# Side-chain requirements of a minibinder against a Brassicaceae zinc-binding domain

The starting design was a 77-residue minibinder that laid two helices across a largely helical target, a reverse transcriptase zinc-binding domain-containing protein from Brassicaceae. All structures and binding outcomes were computed, and none was measured.

Starting design: ADLEKIDKRVDSLYDDFEKRFPRFVEEYEKFAERVRKGKDSESSSDVKKFIKKVDNKFFQKVLQDLLPKIAKLLAEE

Target: MWTANYDRLPTRARLAAWGMAISPLCPFCSNYEESRDHLFLGCEYSKEVWGGVFARCHPPSHTFTNWAELLSWIRGAPPKLILLRKLATQSTVYHLWKQRNNLIHNQTSVPAATVFHAIDKEIRNIISTRRHRKHFDKLMILWLR

Folding the sequences together gives this model.
Amino acid sequence: MWTANYDRLPTRARLAAWGMAISPLCPFCSNYEESRDHLFLGCEYSKEVWGGVFARCHPPSHTFTNWAELLSWIRGAPPKLILLRKLATQSTVYHLWKQRNNLIHNQTSVPAATVFHAIDKEIRNIISTRRHRKHFDKLMILWLR
Amino acid sequence: ADLEKIDKRVDSLYDDFEKRFPRFVEEYEKFAERVRKGKDSESSSDVKKFIKKVDNKFFQKVLQDLLPKIAKLLAEE
């Protein structure tokens, strides 16, 4: 699903390690370096966003902070739930990156709940326009509970 | 049955998408190396503009484009 190329995202930790005169710290929390795994999974801001998403997708049994555990969680489900987890994960990664960019480049900060609501709206829109397909009724039931 | 077939097609979509990523990574890494060596753009403003462009136009746009394609693939099955 995700490859080493996504691990090569220009996070602040990577750019600072290259010698650029920038802070390596996560823009959300300022407590840890902005690595891929911290930005998307380990940061308390991102965990709060994921909390809403996980509740809709049958949450993991253990909190995880690395990409391999995320990929394993996505696959550890019956086929309908795997597809929902894939949709929700893609939406979550996009919205976290977008919010990270807004904070860095536009000094715009929003609560994690606002980010979750954008994800929720996006997933509901995708499922509702396809509700006549065999499996999408059950996806909406899973998502909205 | 149908869901497993859809799942494999979604994975194939991610694989195809990731084949395009090296171009963007190479461009950003080449610029970052020139800045490190001091051969191009020594201005803090030029570095910030490039980083903003990479963040927004290359990686944010690339991530944005995946979800509609996954959704379209799911609708076709």

The binder's first helix ran from target Lys80 and Lys86, past the target's N-terminus, to Arg14 and Trp18. Its second helix returned across target Trp97, Tyr94 and Gln90 to end near Arg133. Each new design was made from, and compared with, the best so far, called the parent.

## 1. Asp7Ile + Asp55Glu + Glu77Arg

Binder Asp7 had formed a salt bridge with target Lys86, and Asp55 had engaged Trp97, Arg100, Asn101 and His105. The backbone of terminal Glu77 had hydrogen-bonded to Arg133. Computationally, this design bound comparably to the parent, which was retained.

Ile7 lay against target Pro79, Ile82 and Leu83, perhaps replacing the salt bridge with nonpolar contact. Glu55 kept its links to Trp97, Arg100 and His105, while Arg77 only grazed Arg133.

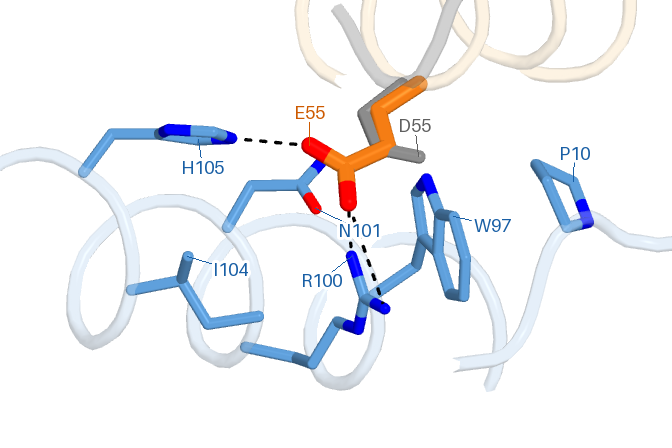
Asp55Glu near target Trp97, Arg100 and His105, with the old side chain gray, the new one orange and target residues blue. Only one of the repeated predictions is pictured each time, with dashes for its possible hydrogen bonds; the text counts only contacts that most of the models share.

## 2. Glu29Asp + Asn56Ser + Phe59Asp

Binder Glu29 had paired with target Arg8 and Arg14, Asn56 had hydrogen-bonded to Asn101, and Phe59 had rested on Leu9, Pro10 and Trp97. This sequence was predicted to bind far more loosely and was discarded.

No reliable placement emerged. Burying a carboxylate in place of a phenyl ring was probably costly, although the other substitutions may have contributed.

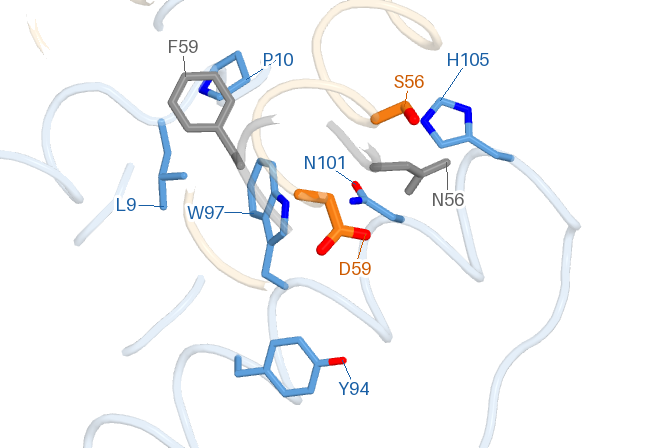
Phe59Asp and Asn56Ser near target Leu9, Pro10, Trp97 and Asn101.

## 3. Glu18Asp + Ala32Phe

In the first helix, Glu18 had hydrogen-bonded to target Thr3, and Ala32 had touched Trp18. The modelled interaction gained strength, and this design became the parent.

Asp18 contacted target Trp2 and hydrogen-bonded to Asn5. Phe32 spread across Leu15, Trp18 and Met20, while binder Tyr28 withdrew from Leu15 and Trp18. Fuller coverage of this hydrophobic patch was a plausible cause, but neither substitution was tested alone.

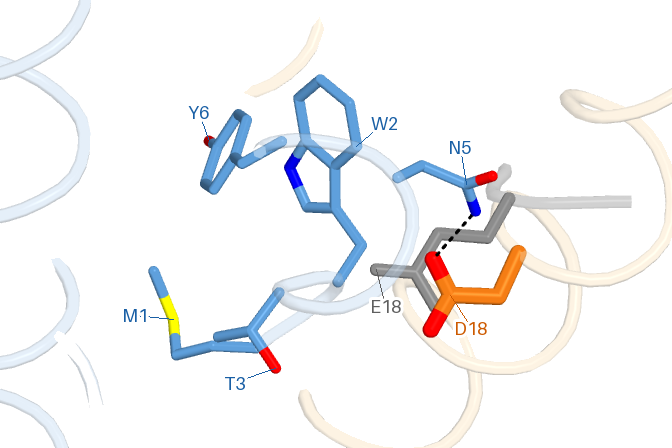
Glu18Asp beside target Trp2, Thr3 and Asn5.

## 4. Phe17His

Binder Phe17 had leaned against target Trp2. Computationally, the histidine variant bound very unfavorably compared with the parent and was rejected.

Its position on the target was uncertain. The smaller, more polar imidazole presumably served poorly against tryptophan, or supported the binder's own fold less well.

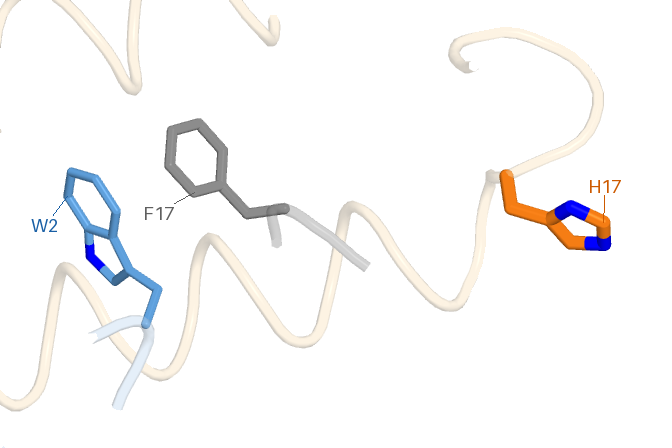
Phe17His, overlaid on the parent's pose, beside target Trp2.

## 5. Lys52Phe + Leu63Pro

In the second helix, Lys52 had touched target His105, and Leu63 had sat among Tyr6, Val93, Tyr94 and Trp97. The sequence was predicted to bind much more loosely, so the parent stood.

No dependable complex was obtained. Proline lacks a backbone amide hydrogen and may have distorted the helix at the center of the interface, though the effect of Phe52 could not be separated.

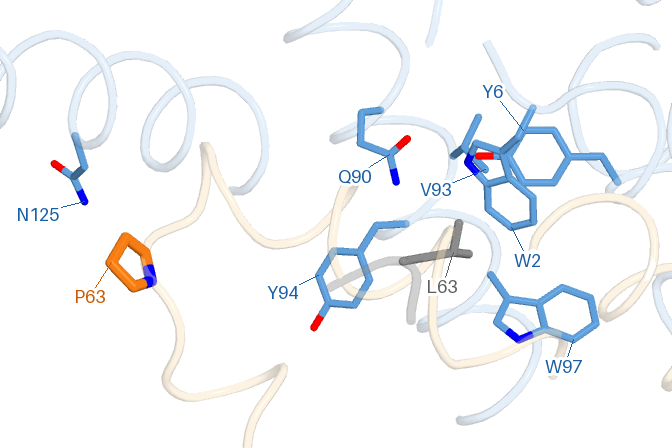
Leu63Pro, overlaid on the parent's pose, among target Tyr6, Val93, Tyr94 and Trp97.

## 6. Tyr14Phe

Binder Tyr14 had contacted target Trp2 and hydrogen-bonded to Gln90. The computed interaction kept roughly the strength of the parent, which stayed in place.

Phe14 lost the hydrogen bond but touched both residues, suggesting that the hydroxyl was dispensable.

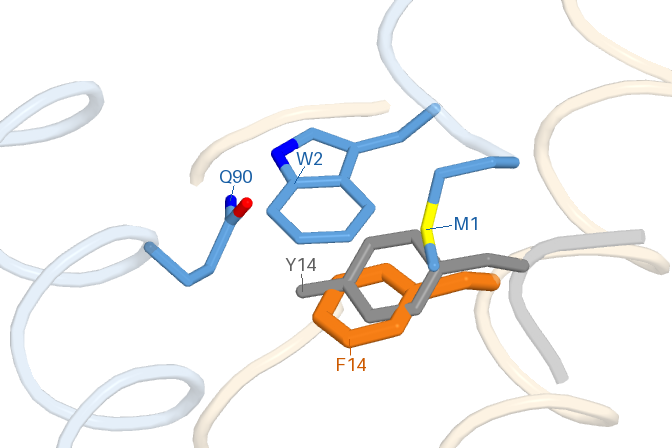
Tyr14Phe near target Met1, Trp2 and Gln90.

## 7. Asp11Leu + Gln64Glu

Binder Asp11 had formed a salt bridge with target Lys86, and Gln64 had lain against Tyr94. Computationally, this binder fared far worse than the parent and was dropped.

It could not be placed with confidence. Leucine could not pair with Lys86, and glutamate put a charge beside an aromatic ring; either might have been responsible.

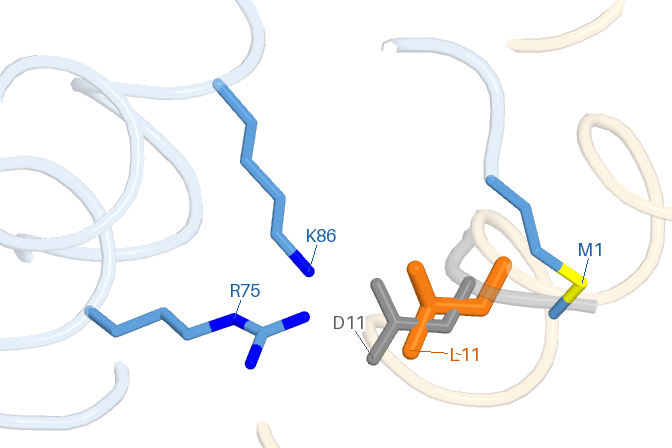
Asp11Leu near target Met1, Arg75 and Lys86.

## 8. Glu4Asp + Asp11Val + Leu66Lys

Binder Glu4 had touched target Pro79, Asp11 had paired with Lys86, and Leu66 had contacted Gln90. The sequence was predicted to bind far more loosely and was set aside.

The binding arrangement was again unresolved. Loss of Asp11, shared with design 7, suggested that its salt bridge mattered, but placing a charge at hydrophobic position 66 offered another explanation.

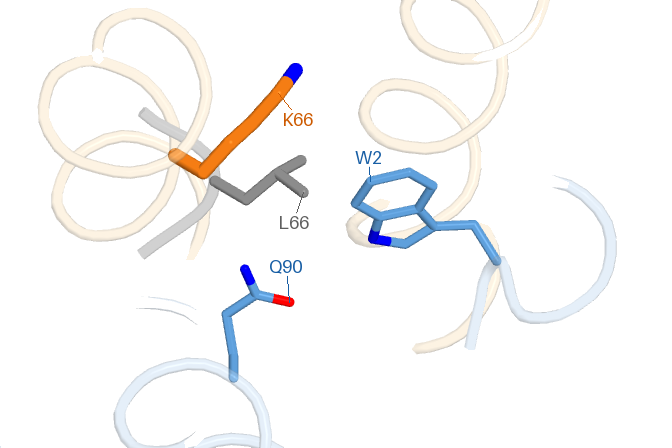
Leu66Lys, overlaid on the parent's pose, near target Trp2 and Gln90.

## 9. Phe21Lys + Arg36Glu + Phe59Leu

Binder Phe21 had rested against target Asn5, Arg36 against Trp18, and Phe59 against Trp97. The modelled interaction lost much of its strength, and the parent was kept.

No trustworthy pose was found. With two aromatic rings removed and a charge reversed, no single cause could be assigned.

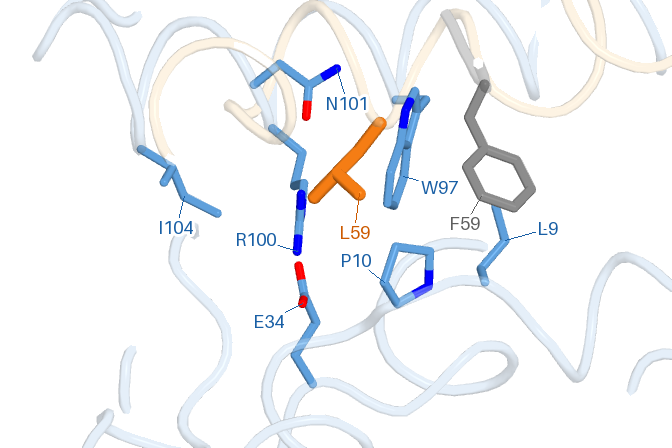
Phe59Leu, overlaid on the parent's pose, near target Leu9, Pro10 and Trp97.

## 10. Phe59Leu

This design changed only Phe59, the binder's ring beside target Trp97. Computationally, it bound very unfavorably compared with the parent and was discarded.

It too lacked a reliable placement, so this substitution alone could have accounted for design 9. Because leucine is also nonpolar, the site apparently needed the size or flat face of phenylalanine, which was consistent with design 2.

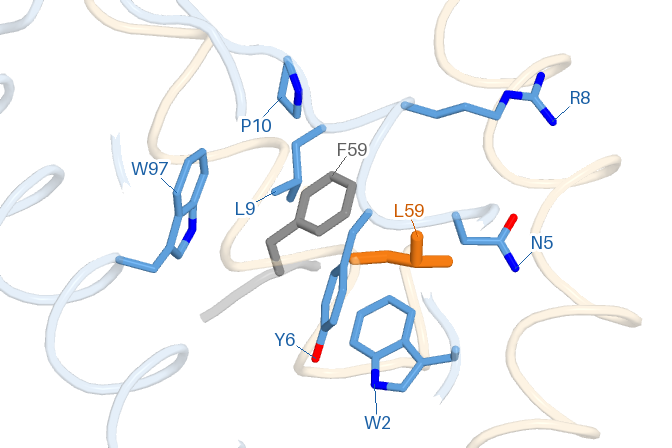
Phe59Leu, overlaid on the parent's pose, among target Tyr6, Leu9, Pro10 and Trp97.

## 11. Asp7Gln + Phe21Gln

Binder Asp7 had touched target Leu83 and paired with Lys86, while Phe21 had contacted Asn5. The sequence was predicted to bind much more loosely and was rejected.

Gln7 gave up the salt bridge but hydrogen-bonded to the backbone of target Pro79, and Gln21 still reached Asn5. Binder Tyr14 and Leu63 lost their hydrogen bonds to Gln90. Since design 1 had tolerated losing Asp7, removal of the Phe21 ring was the likelier cause, though unproven.

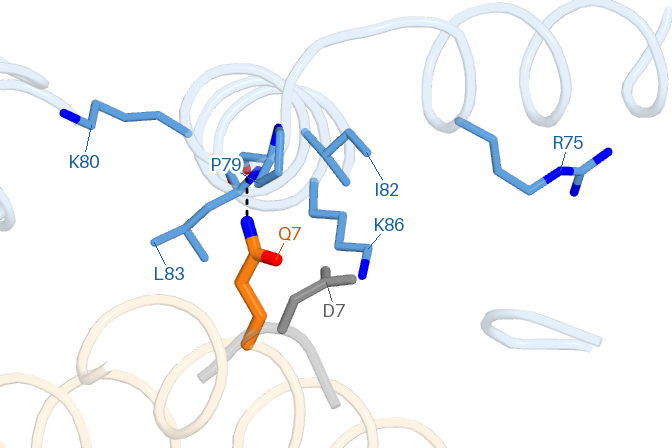
Asp7Gln near target Pro79, Leu83 and Lys86.

## 12. Glu77Trp

The binder's last residue had only brushed target Arg133 and His135. The computed interaction kept about the same strength, and the parent was retained.

Trp77 settled against target His135 and Leu139, but binder Leu3 and Ile6 lost contact with His135. The new contacts may simply have replaced old ones.

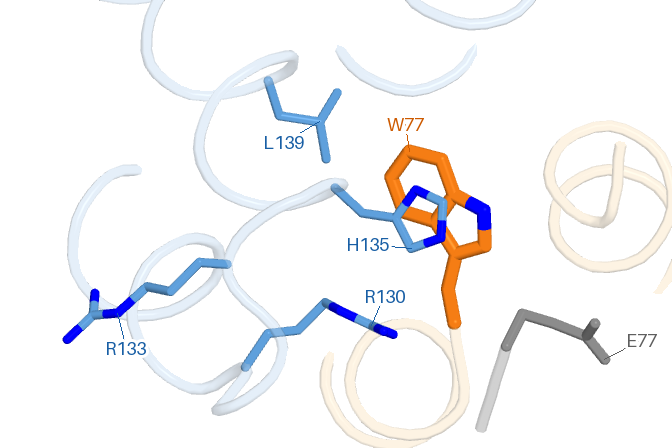
Glu77Trp near target Arg133, His135 and Leu139.

## 13. Leu63Met

Binder Leu63 had occupied the pocket lined by target Tyr6, Val93, Tyr94 and Trp97. Computationally, the methionine variant bound favorably compared with the parent and replaced it.

Met63 kept those contacts and also reached target Trp2 and Leu9. Its longer, flexible side chain probably filled the aromatic-rich pocket better while, unlike proline, suiting the helix.

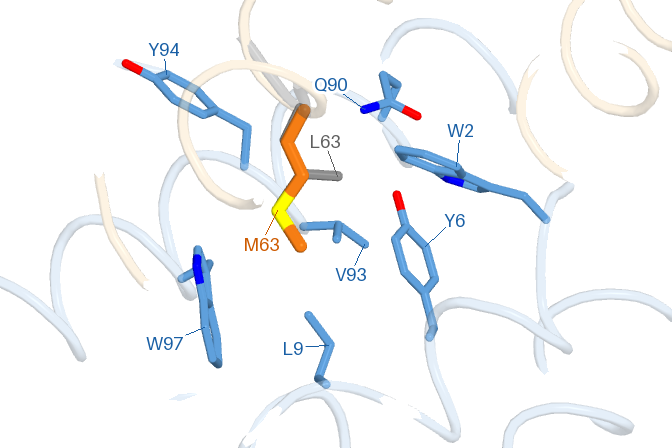
Leu63Met among target Trp2, Tyr6, Leu9, Val93, Tyr94 and Trp97.

## 14. Glu29Asp + Ala75Tyr

Binder Glu29 had formed salt bridges with target Arg8 and Arg14 and touched Trp18. Ala75 had contacted Arg130 and, through its backbone, Arg133. The sequence was predicted to bind more loosely and was not carried forward.

Asp29 kept Trp18 but lost the salt bridges, whereas Tyr75 added side-chain contact with Arg133. Aspartate was probably too short to reach the arginines, although its effect was not isolated.

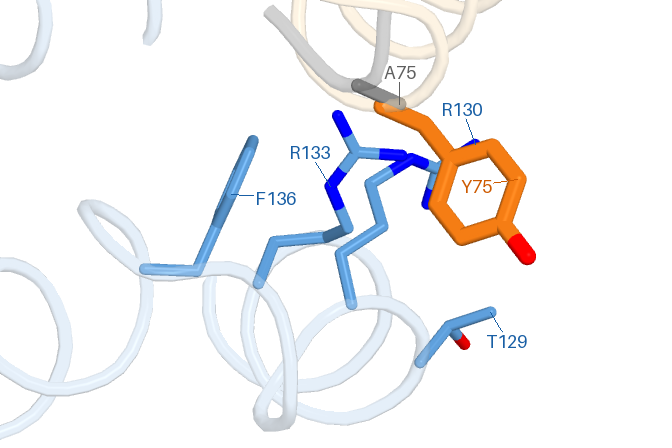
Ala75Tyr near target Arg130, Arg133 and Phe136.

## 15. Tyr14Phe

In the parent carrying Met63, Tyr14 had touched target Met1 and Trp2 and hydrogen-bonded to Gln90. The modelled interaction kept approximately the parent's strength, and the substitution was not adopted.

As in design 6, Phe14 lay against Trp2 and Gln90, so the ring alone seemed sufficient.

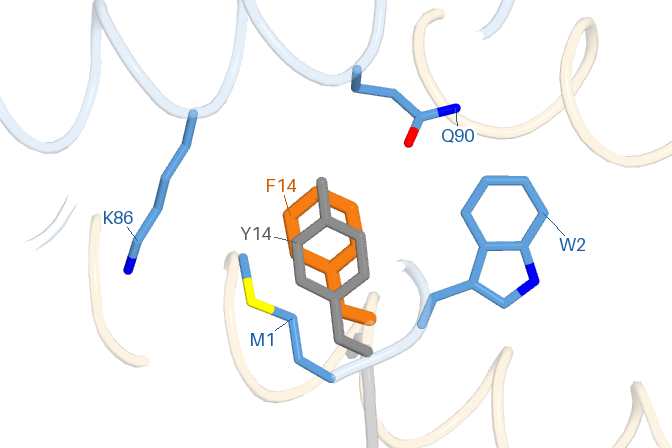
Tyr14Phe beside target Met1, Trp2, Lys86 and Gln90.

## 16. Tyr14Phe + Asn56Thr + Glu77Ser

Binder Tyr14 had contacted target Met1, Trp2 and Gln90, Asn56 had hydrogen-bonded to Asn101, and Glu77 had lacked a steady partner. Computationally, this design bound favorably compared with the parent and succeeded it.

Phe14 sat as before, Thr56 rested against Asn101 without the hydrogen bond, and Ser77 scarcely reached Arg133. Elsewhere, binder Val10, Phe21 and Val35 gained contact with target Leu83, Tyr6 and Met20, respectively. Tyr14Phe alone had been neutral, which pointed to the other substitutions or the combination, but the contacts did not clearly explain the gain.

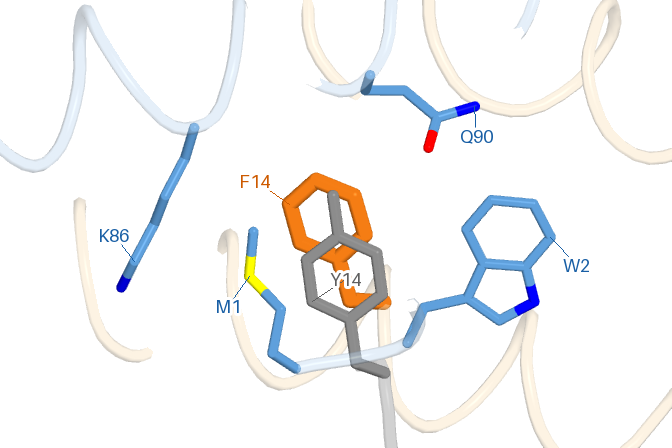
Tyr14Phe with target Met1, Trp2, Lys86 and Gln90.

## The final design and the target's preferences

Design 16 was the best overall, carrying Tyr14Phe + Glu18Asp + Ala32Phe + Asn56Thr + Leu63Met + Glu77Ser. It was predicted to bind far better than the starting design, through a confidently modelled interface.

Final design: ADLEKIDKRVDSLFDDFDKRFPRFVEEYEKFFERVRKGKDSESSSDVKKFIKKVDTKFFQKVMQDLLPKIAKLLAES

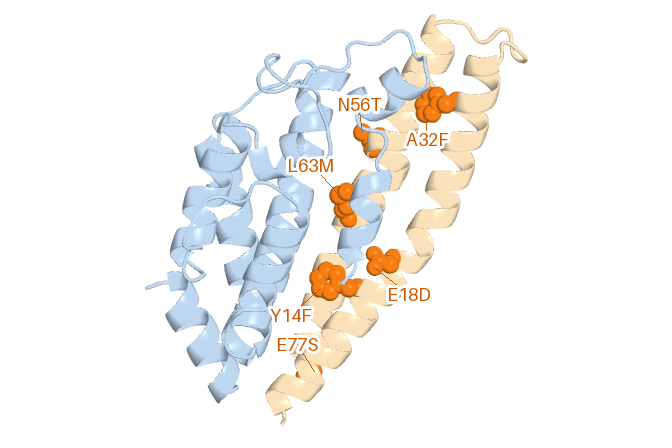
The final complex, with the target pale blue, the binder pale orange and side chains that differ from the start as orange spheres.

Single substitutions gave the clearest guidance. The predictions favored phenylalanine at binder position 59 against target Trp97, phenylalanine at 17 against Trp2, and methionine at 63 among Tyr6, Leu9, Tyr94 and Trp97. Position 14 accepted either tyrosine or phenylalanine, and position 77 tolerated varied side chains.

Less directly, the predictions favored Phe32 over the target's Leu15, Trp18 and Met20 patch, Phe21 beside Asn5 and Tyr6, and short side chains at 18 and 56. They also favored acids facing the target's basic residues: Asp11 at Lys86, the longer Glu29 at Arg8 and Arg14, and either acid at 55 beside Arg100. They disfavored smaller or more polar replacements for the phenylalanines at 17, 21 and 59 and, on evidence from combined substitutions, proline at 63, lysine at 66, and loss of the salt bridges at 11 and 29.